Engineer: A phenylalanine sits among glutamates on a helix of our target, phosphoglucosamine mutase from Thermosulfurimonas dismutans.

The target sequence is: MSVPQVLKNVKVKVKKPLDEIEGLSEKVRSIKEMLGDKGRILVRPSGTEPKYRVMVEGEDRGFIEELAEEVADFIKQRLC

The starting nanobody is: QVQLVETGGGLVQAGGSLRLSCAASGRTSSITVMAWFRQAPGTEREFVALILRRGSTKYADSVKGRFVISRDNDKNMAYLQMNSLKSEDTAIYYCGAILLDDTNFNPRNRFIGYWGQGTQVTVSS

Predicted structure:
């Protein structure tokens, strides 16, 4: 596999629809700019638990791990 | 709020080297990304390099192998070591930063939340 992937599960206190998390769409857009055309990011609520899943793909595993951590921390800052 | 101040610009002959520094002050513990962009007259500001909090980096293709970005989180500094300089590298170089909680994305600012005033680099033949 030539494209590494990182998955983070982010536990929160308050679960909201994604479009109601203040600034999340802008933060994701910022991450997409840093990833460029060869990477991608997906953020989704996870099942029935108060959790979100953050998936980041890209060529450099260390880079995408750090970006996934940034988005995870962003979500925690809003919802914990 | 953060403030960013670039130093180290100047005149250098082609093939030479320069090291730029960017000092951050203010809410520096929240900085997750430090970056360098550059702008030549009549062009848009162009991405050069970025470095994440734990040291992962990304470079524009035009500078790969010649430029090295680094950061010192304890001193709130970012550095750009520029080697094998070409006349095409002549530009104003801007330090940029993104904070964790920054939501003020402006497409004109290329995802960067804060900019310094810039430092001139001129490469003569």
């Amino acid at each position: 596999m030539s494209v590494p992937q990182v998955l983070k599960n982010v536990k929160v206190k308050v679960k909201k629809p994604l479009d109601e998390i203040e600034g999340l769409s802008e933060k994701v857009r910022s991450i997409k700019e840093m990833l460029g055309d060869k990477g991608r990011i997906l953020v989704r609520p996870s099942g029935t638990e108060p959790k979100y899943r953050v998936m980041v793909e890209g060529e450099d595993r260390g880079f995408i791990e750090e970006l996934a951590e940034e988005v995870a921390d962003f979500i925690k800052q809003r919802l914990c | 709020q953060v403030q960013l101040v670039e130093t180290g610009g100047g005149l250098v002959q082609a093939g030479g080297s320069l090291r730029l520094s960017c000092a951050a002050s203010g809410r520096t513990s929240s900085i997750t990304v430090m970056a360098w962009f550059r702008q030549a007259p009549g062009t848009e500001r162009e991405f050069v390099a970025l470095i994440l909090r734990r040291g992962s980096t990304k470079y524009a293709d035009s500078v790969k192998g010649r430029f090295v970005i680094s950061r010192d989180n304890d001193k709130n500094m970012a550095y750009l070591q520029m080697n094998s300089l070409k006349s095409e590298d002549t530009a104003i170089y801007y330090c940029g930063a993104i904070l964790l909680d920054d939501t003020n994305f402006n497409p004109r600012n290329r995802f960067i939340g804060y900019w310094g005033q810039g430092t001139q680099v001129t490469v003569s033949s």

Analyst: That is target Phe63, which faces the binder's CDR2 loop. Numbering is sequential along each chain, with no antibody scheme. All structures and effects on binding here are computed rather than measured.

Engineer: Binder Leu52 rests against target Phe63, Glu66 and Leu67, and binder Arg53's backbone hydrogen-bonds to that glutamate. Would you expect p.Leu52Gln with p.Arg53Ser to loosen the hold?

Analyst: Yes, the predicted hold loosens greatly, and no reliable pose emerges. Polar glutamine may suit that hydrophobic patch poorly, though either mutation could be responsible.

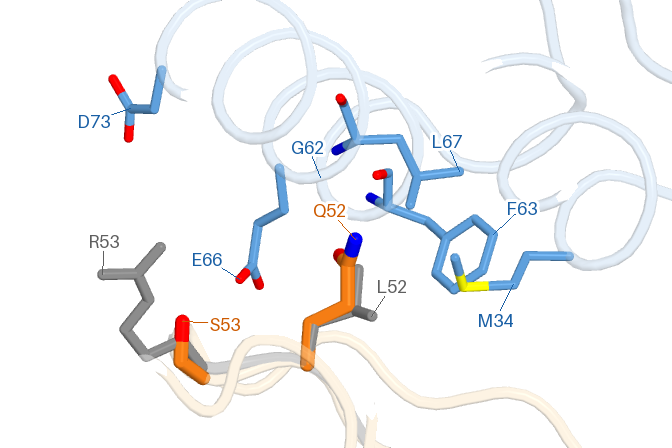
Mutations p.Leu52Gln and p.Arg53Ser are overlaid on the starting pose near target Phe63 and Glu66, with old side chains gray, new ones orange and target residues blue. These views use one predicted model apiece and draw its polar contacts as dashes; the text counts only contacts that most of the models share.

Engineer: Binder Leu50 touches target Met34 and Phe63; binder Ser56 hydrogen-bonds to target Gly62 and Glu66. Does p.Leu50Ile with p.Ser56His retain, exceed or fall short of the parent sequence's binding?

Analyst: It is predicted to fall short. Isoleucine keeps both contacts, but histidine loses the Gly62 bond and the packing against Glu66, perhaps because its ring is too bulky.

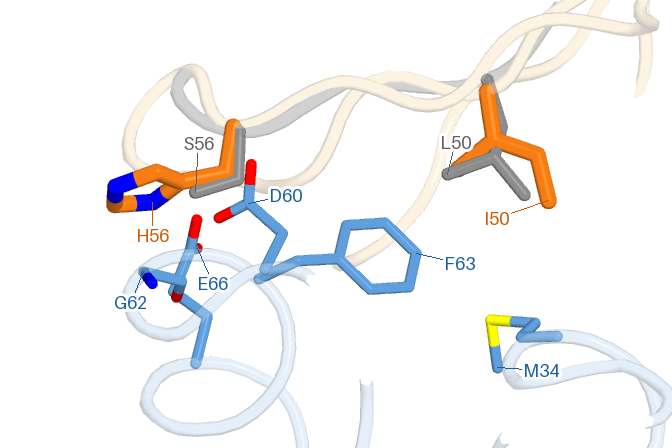
Mutations p.Leu50Ile and p.Ser56His appear with target Met34, Gly62, Phe63 and Glu66.

Engineer: Binder Arg54 contacts target Glu66 and salt-bridges to Glu69; Ile98, in CDR3, only grazes the target. Evaluate p.Arg54Lys with p.Ile98Leu: better, worse or equivalent?

Analyst: A better binder, by prediction, so both enter the parent sequence. The new residues make the same contacts as the old, leaving the gain unexplained.

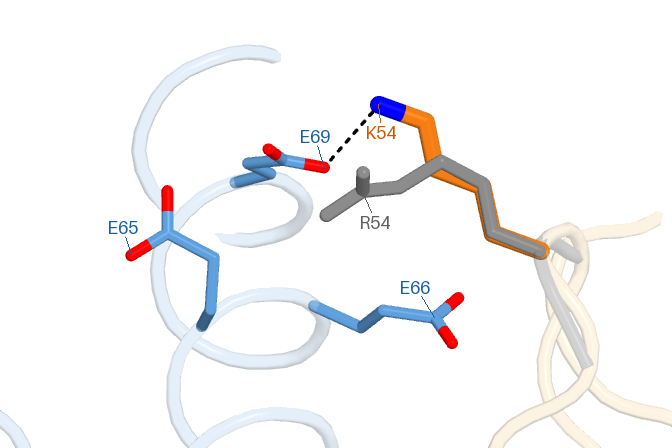
Mutation p.Arg54Lys appears with target Glu65, Glu66 and Glu69.

Engineer: Binder Gly55 and Thr57 brush target Glu66 and Phe63, respectively. Suppose p.Gly55Leu and p.Thr57Ser were present. Would this be a poorer binder?

Analyst: Yes, a poorer one as modelled. Both contacts stay marginal, while binder Arg53 loses its backbone bond to target Glu66. Replacing flexible glycine with leucine may strain the loop.

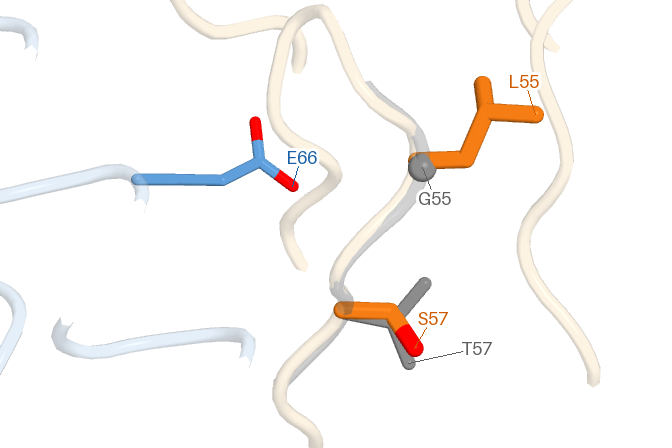
Mutations p.Gly55Leu and p.Thr57Ser are drawn with target Glu66.

Engineer: In CDR3, Leu100 lies against target Glu70, Asp73 and Phe74, and binder Arg110 salt-bridges to target Glu33. Would you expect p.Leu100Ile with p.Arg110Gln to loosen the hold?

Analyst: Yes, the computed hold loosens sharply. Of those three partners, isoleucine keeps only Asp73; glutamine loses the salt bridge, and binder Arg53 its backbone bond. Altered branching and lost charge may both contribute.

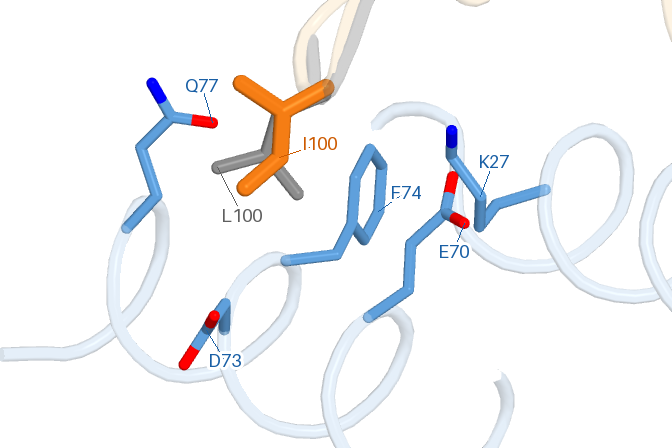
Mutation p.Leu100Ile appears with target Lys27, Glu70, Asp73 and Phe74.

Engineer: Binder Lys58 hydrogen-bonds to the target backbone at Met34 and Leu35, while binder Gly55 skims target Glu66. Does p.Gly55Ile with p.Lys58Arg retain, exceed or fall short of the parent sequence's binding?

Analyst: Predicted binding falls short. Arginine keeps the Met34 bond but misses Leu35, and isoleucine adds no contact. The missing bond or the loss of glycine could explain it.

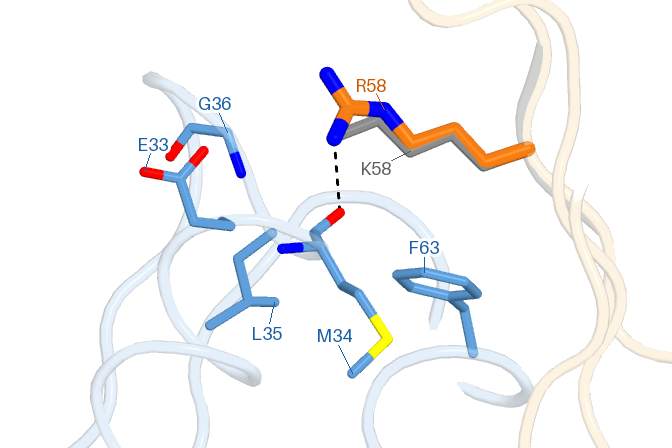
Mutation p.Lys58Arg is shown beside target Met34, Leu35 and Phe63.

Engineer: Binder Leu50 covers target Met34 and Phe63, and binder Lys54 pairs with target Glu69. Evaluate p.Leu50Asp with p.Lys54Arg: better, worse or equivalent?

Analyst: Far worse in the prediction, with no dependable pose. The starting design docks with arginine at 54, so suspicion falls mainly on aspartate's charge meeting hydrophobic side chains.

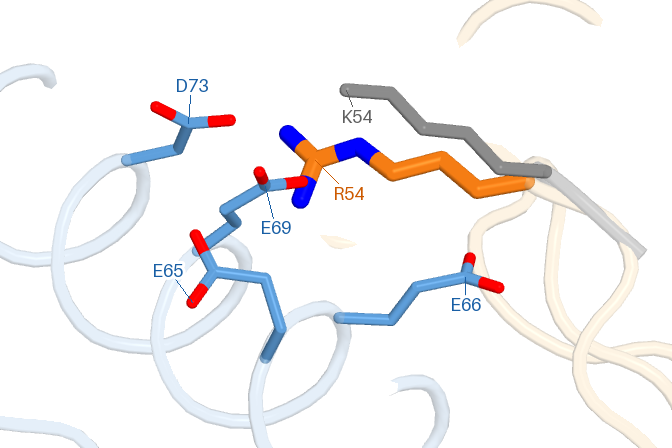
Mutation p.Lys54Arg is overlaid on the parent pose near target Glu66 and Glu69.

Engineer: Binder Phe105 leans on target Glu26, Arg29 and Ser30; binder Gly55 hardly reaches target Glu66. Suppose p.Gly55Ala and p.Phe105Leu were present. Would binding be poorer?

Analyst: No, it is predicted to be about as good, and the parent sequence stays. Alanine remains peripheral, leucine's backbone bonds to target Arg29, and binder Arg53 gains a salt bridge to target Asp73. These bonds may offset the lost packing.

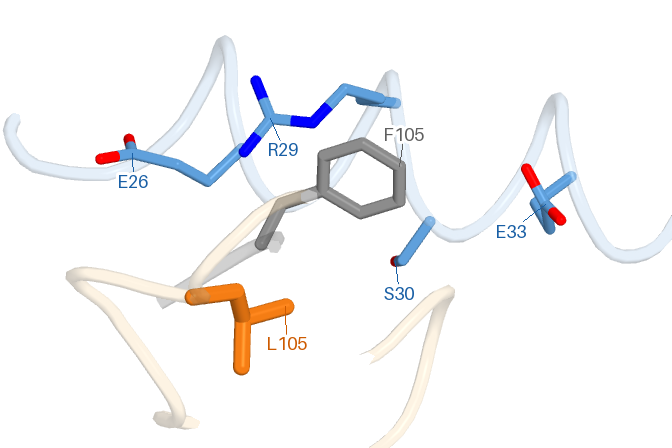
Mutation p.Phe105Leu appears with target Glu26, Arg29 and Ser30.

Engineer: In CDR1, Thr32 hydrogen-bonds to target Glu70; binder Thr57 grazes target Phe63. Would you expect p.Thr32Val with p.Thr57Val to loosen the hold?

Analyst: Yes, the modelled hold loosens greatly. Binder Val32 still touches Glu70 but has no hydroxyl to bond with it, a plausible cause. Binder Arg53 gains a salt bridge to that glutamate, yet binder Leu100 and Thr103 lose target Asp73 and Phe74, respectively.

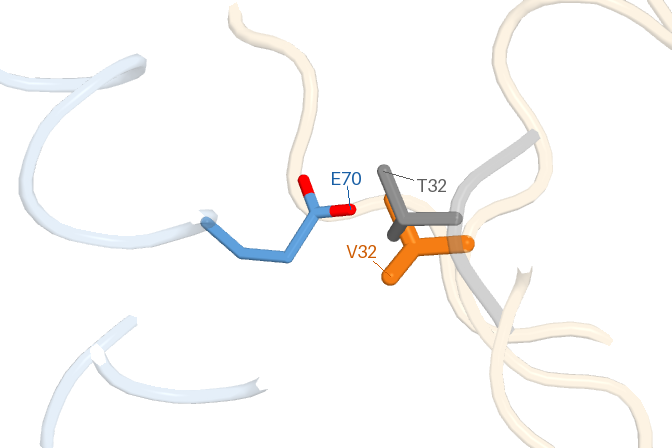
Mutation p.Thr32Val is drawn beside target Glu70.

Engineer: Binder Leu52 nestles against target Phe63, Glu66 and Leu67; binder Asp101 skirts target Gln77 and Arg78. Does p.Leu52Tyr with p.Asp101Leu retain, exceed or fall short of the parent sequence's binding?

Analyst: It falls far short in the prediction, and the variant cannot be placed reliably. Tyrosine may fit leucine's space badly, though its effect is not isolated.

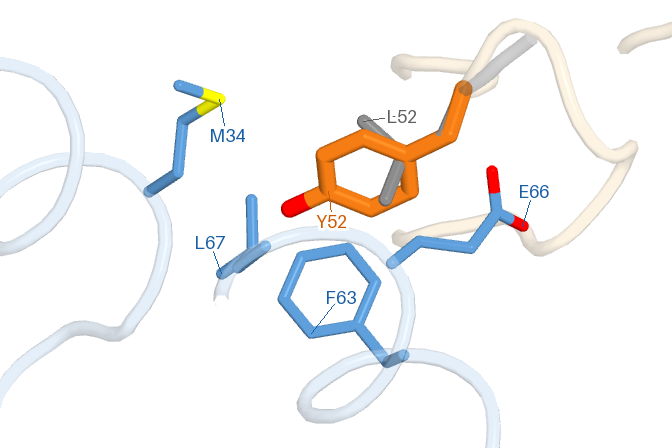
Mutation p.Leu52Tyr is overlaid on the parent pose near target Phe63, Glu66 and Leu67.

Engineer: Binder Leu52 has those same neighbours, and binder Leu98 lightly touches target Lys27, Ser30, Met34 and Glu70. Evaluate p.Leu52Phe with p.Leu98Pro: better, worse or equivalent?

Analyst: A far worse predicted binder, without a trustworthy pose. Hydrophobicity alone may not suffice at 52, or proline may distort the base of CDR3.

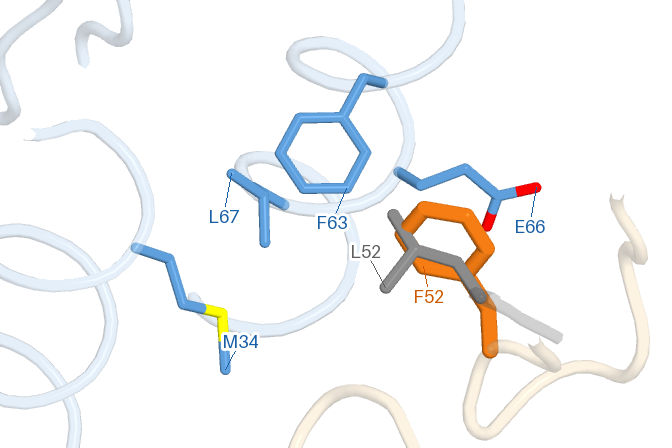
Mutation p.Leu52Phe appears with target Met34, Phe63, Glu66 and Leu67.

Engineer: Binder Arg53 bonds through its backbone to target Glu66, while binder Asp101 brushes target Gln77 and Arg78. Suppose p.Arg53Lys and p.Asp101Phe were present. Would this be a poorer binder?

Analyst: Yes, it is expected to be poorer. Phenylalanine settles against Gln77, but lysine loses the Glu66 bond, which may outweigh the new packing.

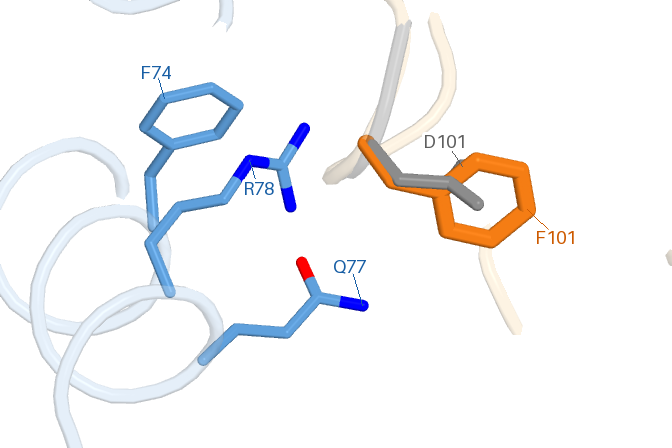
Mutation p.Asp101Phe is shown with target Phe74, Gln77 and Arg78.

Engineer: Binder Asn104 has no consistent target partner, and binder Phe105 meets target Glu26, Arg29 and Ser30. Would you expect p.Asn104Ile with p.Phe105Gln to loosen the hold?

Analyst: No, the predicted hold tightens, and both join the parent sequence. Both residues form backbone hydrogen bonds to target Arg29, and glutamine still touches Glu26. Binder Asp102 gains a backbone bond to target Lys27, and binder Arg53 a salt bridge to target Asp73. The pair may seat CDR3 better along this polar helix.

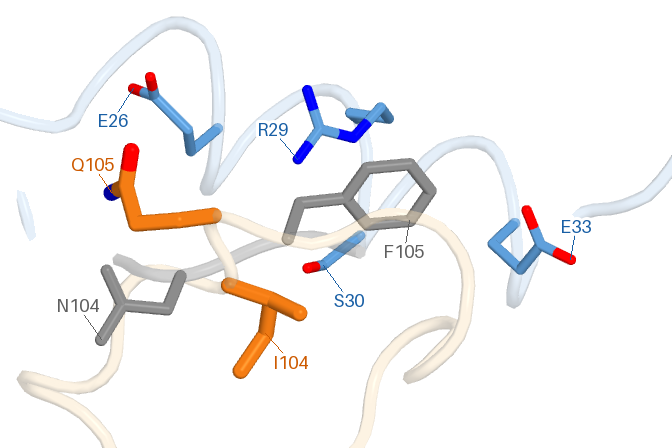
Mutations p.Asn104Ile and p.Phe105Gln appear with target Glu26, Arg29 and Ser30.

Engineer: Binder Phe111 lies over target Ser30, Glu33 and Met34, and binder Leu52 against target Phe63, Glu66 and Leu67. Does p.Leu52Arg with p.Phe111Tyr retain, exceed or fall short of the parent sequence's binding?

Analyst: Computed binding falls far short, and the pose is uncertain. Arginine probably mismatches leucine's hydrophobic niche, though tyrosine's hydroxyl could also interfere.

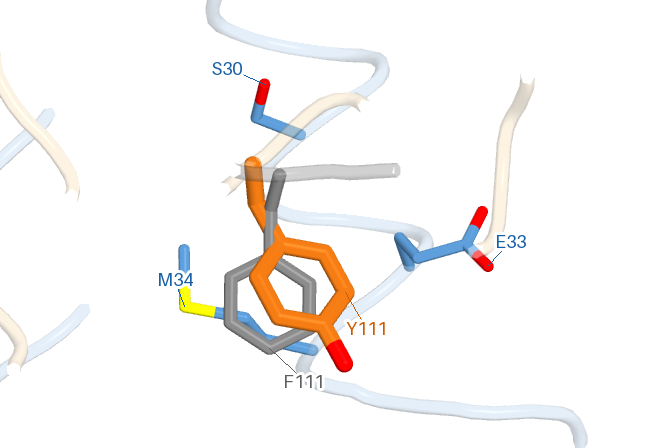
Mutation p.Phe111Tyr is overlaid on the parent pose near target Ser30, Glu33 and Met34.

Engineer: Binder Thr103 touches target Gly23 and Phe74, while binder Leu52 occupies that same niche. Evaluate p.Leu52His with p.Thr103Ile: better, worse or equivalent?

Analyst: Far worse as modelled, with no credible placement. A flat, polar ring may substitute poorly for leucine, but isoleucine's share is unknown.

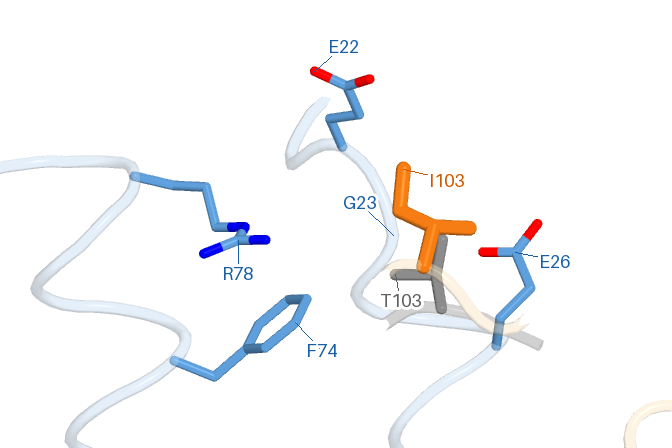
Mutation p.Thr103Ile appears with target Gly23, Glu26 and Phe74.

Engineer: Binder Leu52 and Lys54 both touch target Glu66, and the lysine pairs with target Glu69. Suppose p.Leu52Gly and p.Lys54Arg were present. Would binding be poorer?

Analyst: Yes, predicted binding is much poorer, and no convincing pose forms. Glycine presumably leaves a gap against target Phe63 and Leu67; restoring arginine may add to the cost.

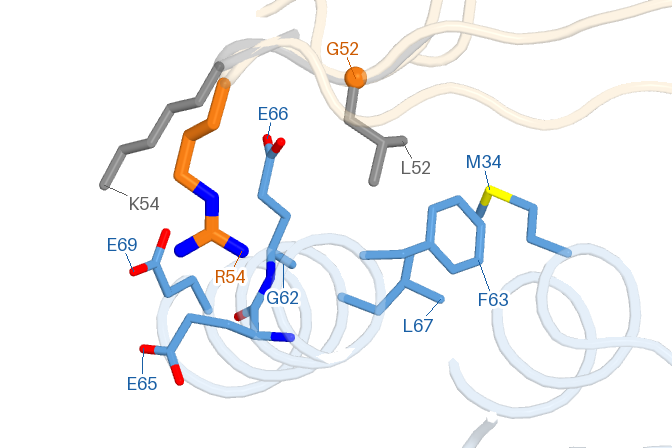
Mutations p.Leu52Gly and p.Lys54Arg are overlaid on the parent pose near target Phe63, Glu66, Leu67 and Glu69.

Engineer: Which design comes out best overall?

Analyst: The one carrying p.Arg54Lys, p.Ile98Leu, p.Asn104Ile and p.Phe105Gln. It is predicted to bind far better than the start, through a confidently modelled interface.

Its sequence is: QVQLVETGGGLVQAGGSLRLSCAASGRTSSITVMAWFRQAPGTEREFVALILRKGSTKYADSVKGRFVISRDNDKNMAYLQMNSLKSEDTAIYYCGALLLDDTIQNPRNRFIGYWGQGTQVTVSS

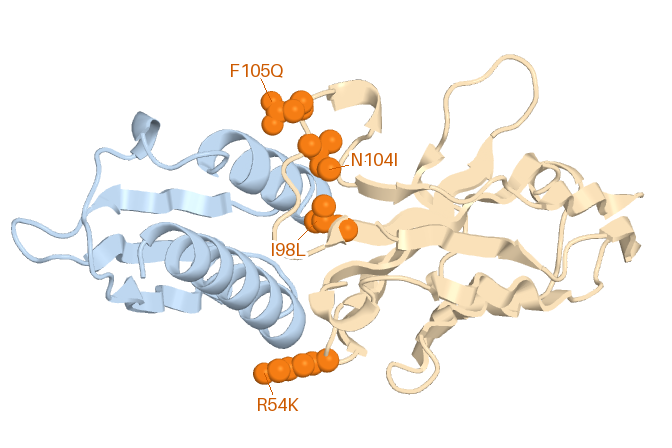
The whole final complex shows the target in pale blue and the binder in pale orange, with side chains that differ from the start as orange spheres.

Engineer: What does this target want from a binder?

Analyst: The predictions favor leucines at binder positions 50 and 52, covering target Met34, Phe63 and Leu67, with binder Leu100 against target Phe74 and binder Phe111 against target Met34. Around these they favor polar partners for the acidic surface: binder Thr32, Arg53, Lys54, Ser56 and Arg110 meet target Glu70, Asp73, Glu69, Glu66 and Glu33, respectively. Binder Lys58 bonds to the target backbone, and a CDR3 carrying Leu98, Ile104 and Gln105 offers its own backbone to target Lys27 and Arg29.

They disfavor replacing binder Leu52 or Leu100, putting charge at 50, adding large side chains at 55 or 56, and removing the hydroxyl at 32. Every variant changes two residues, so each single-position preference remains an inference.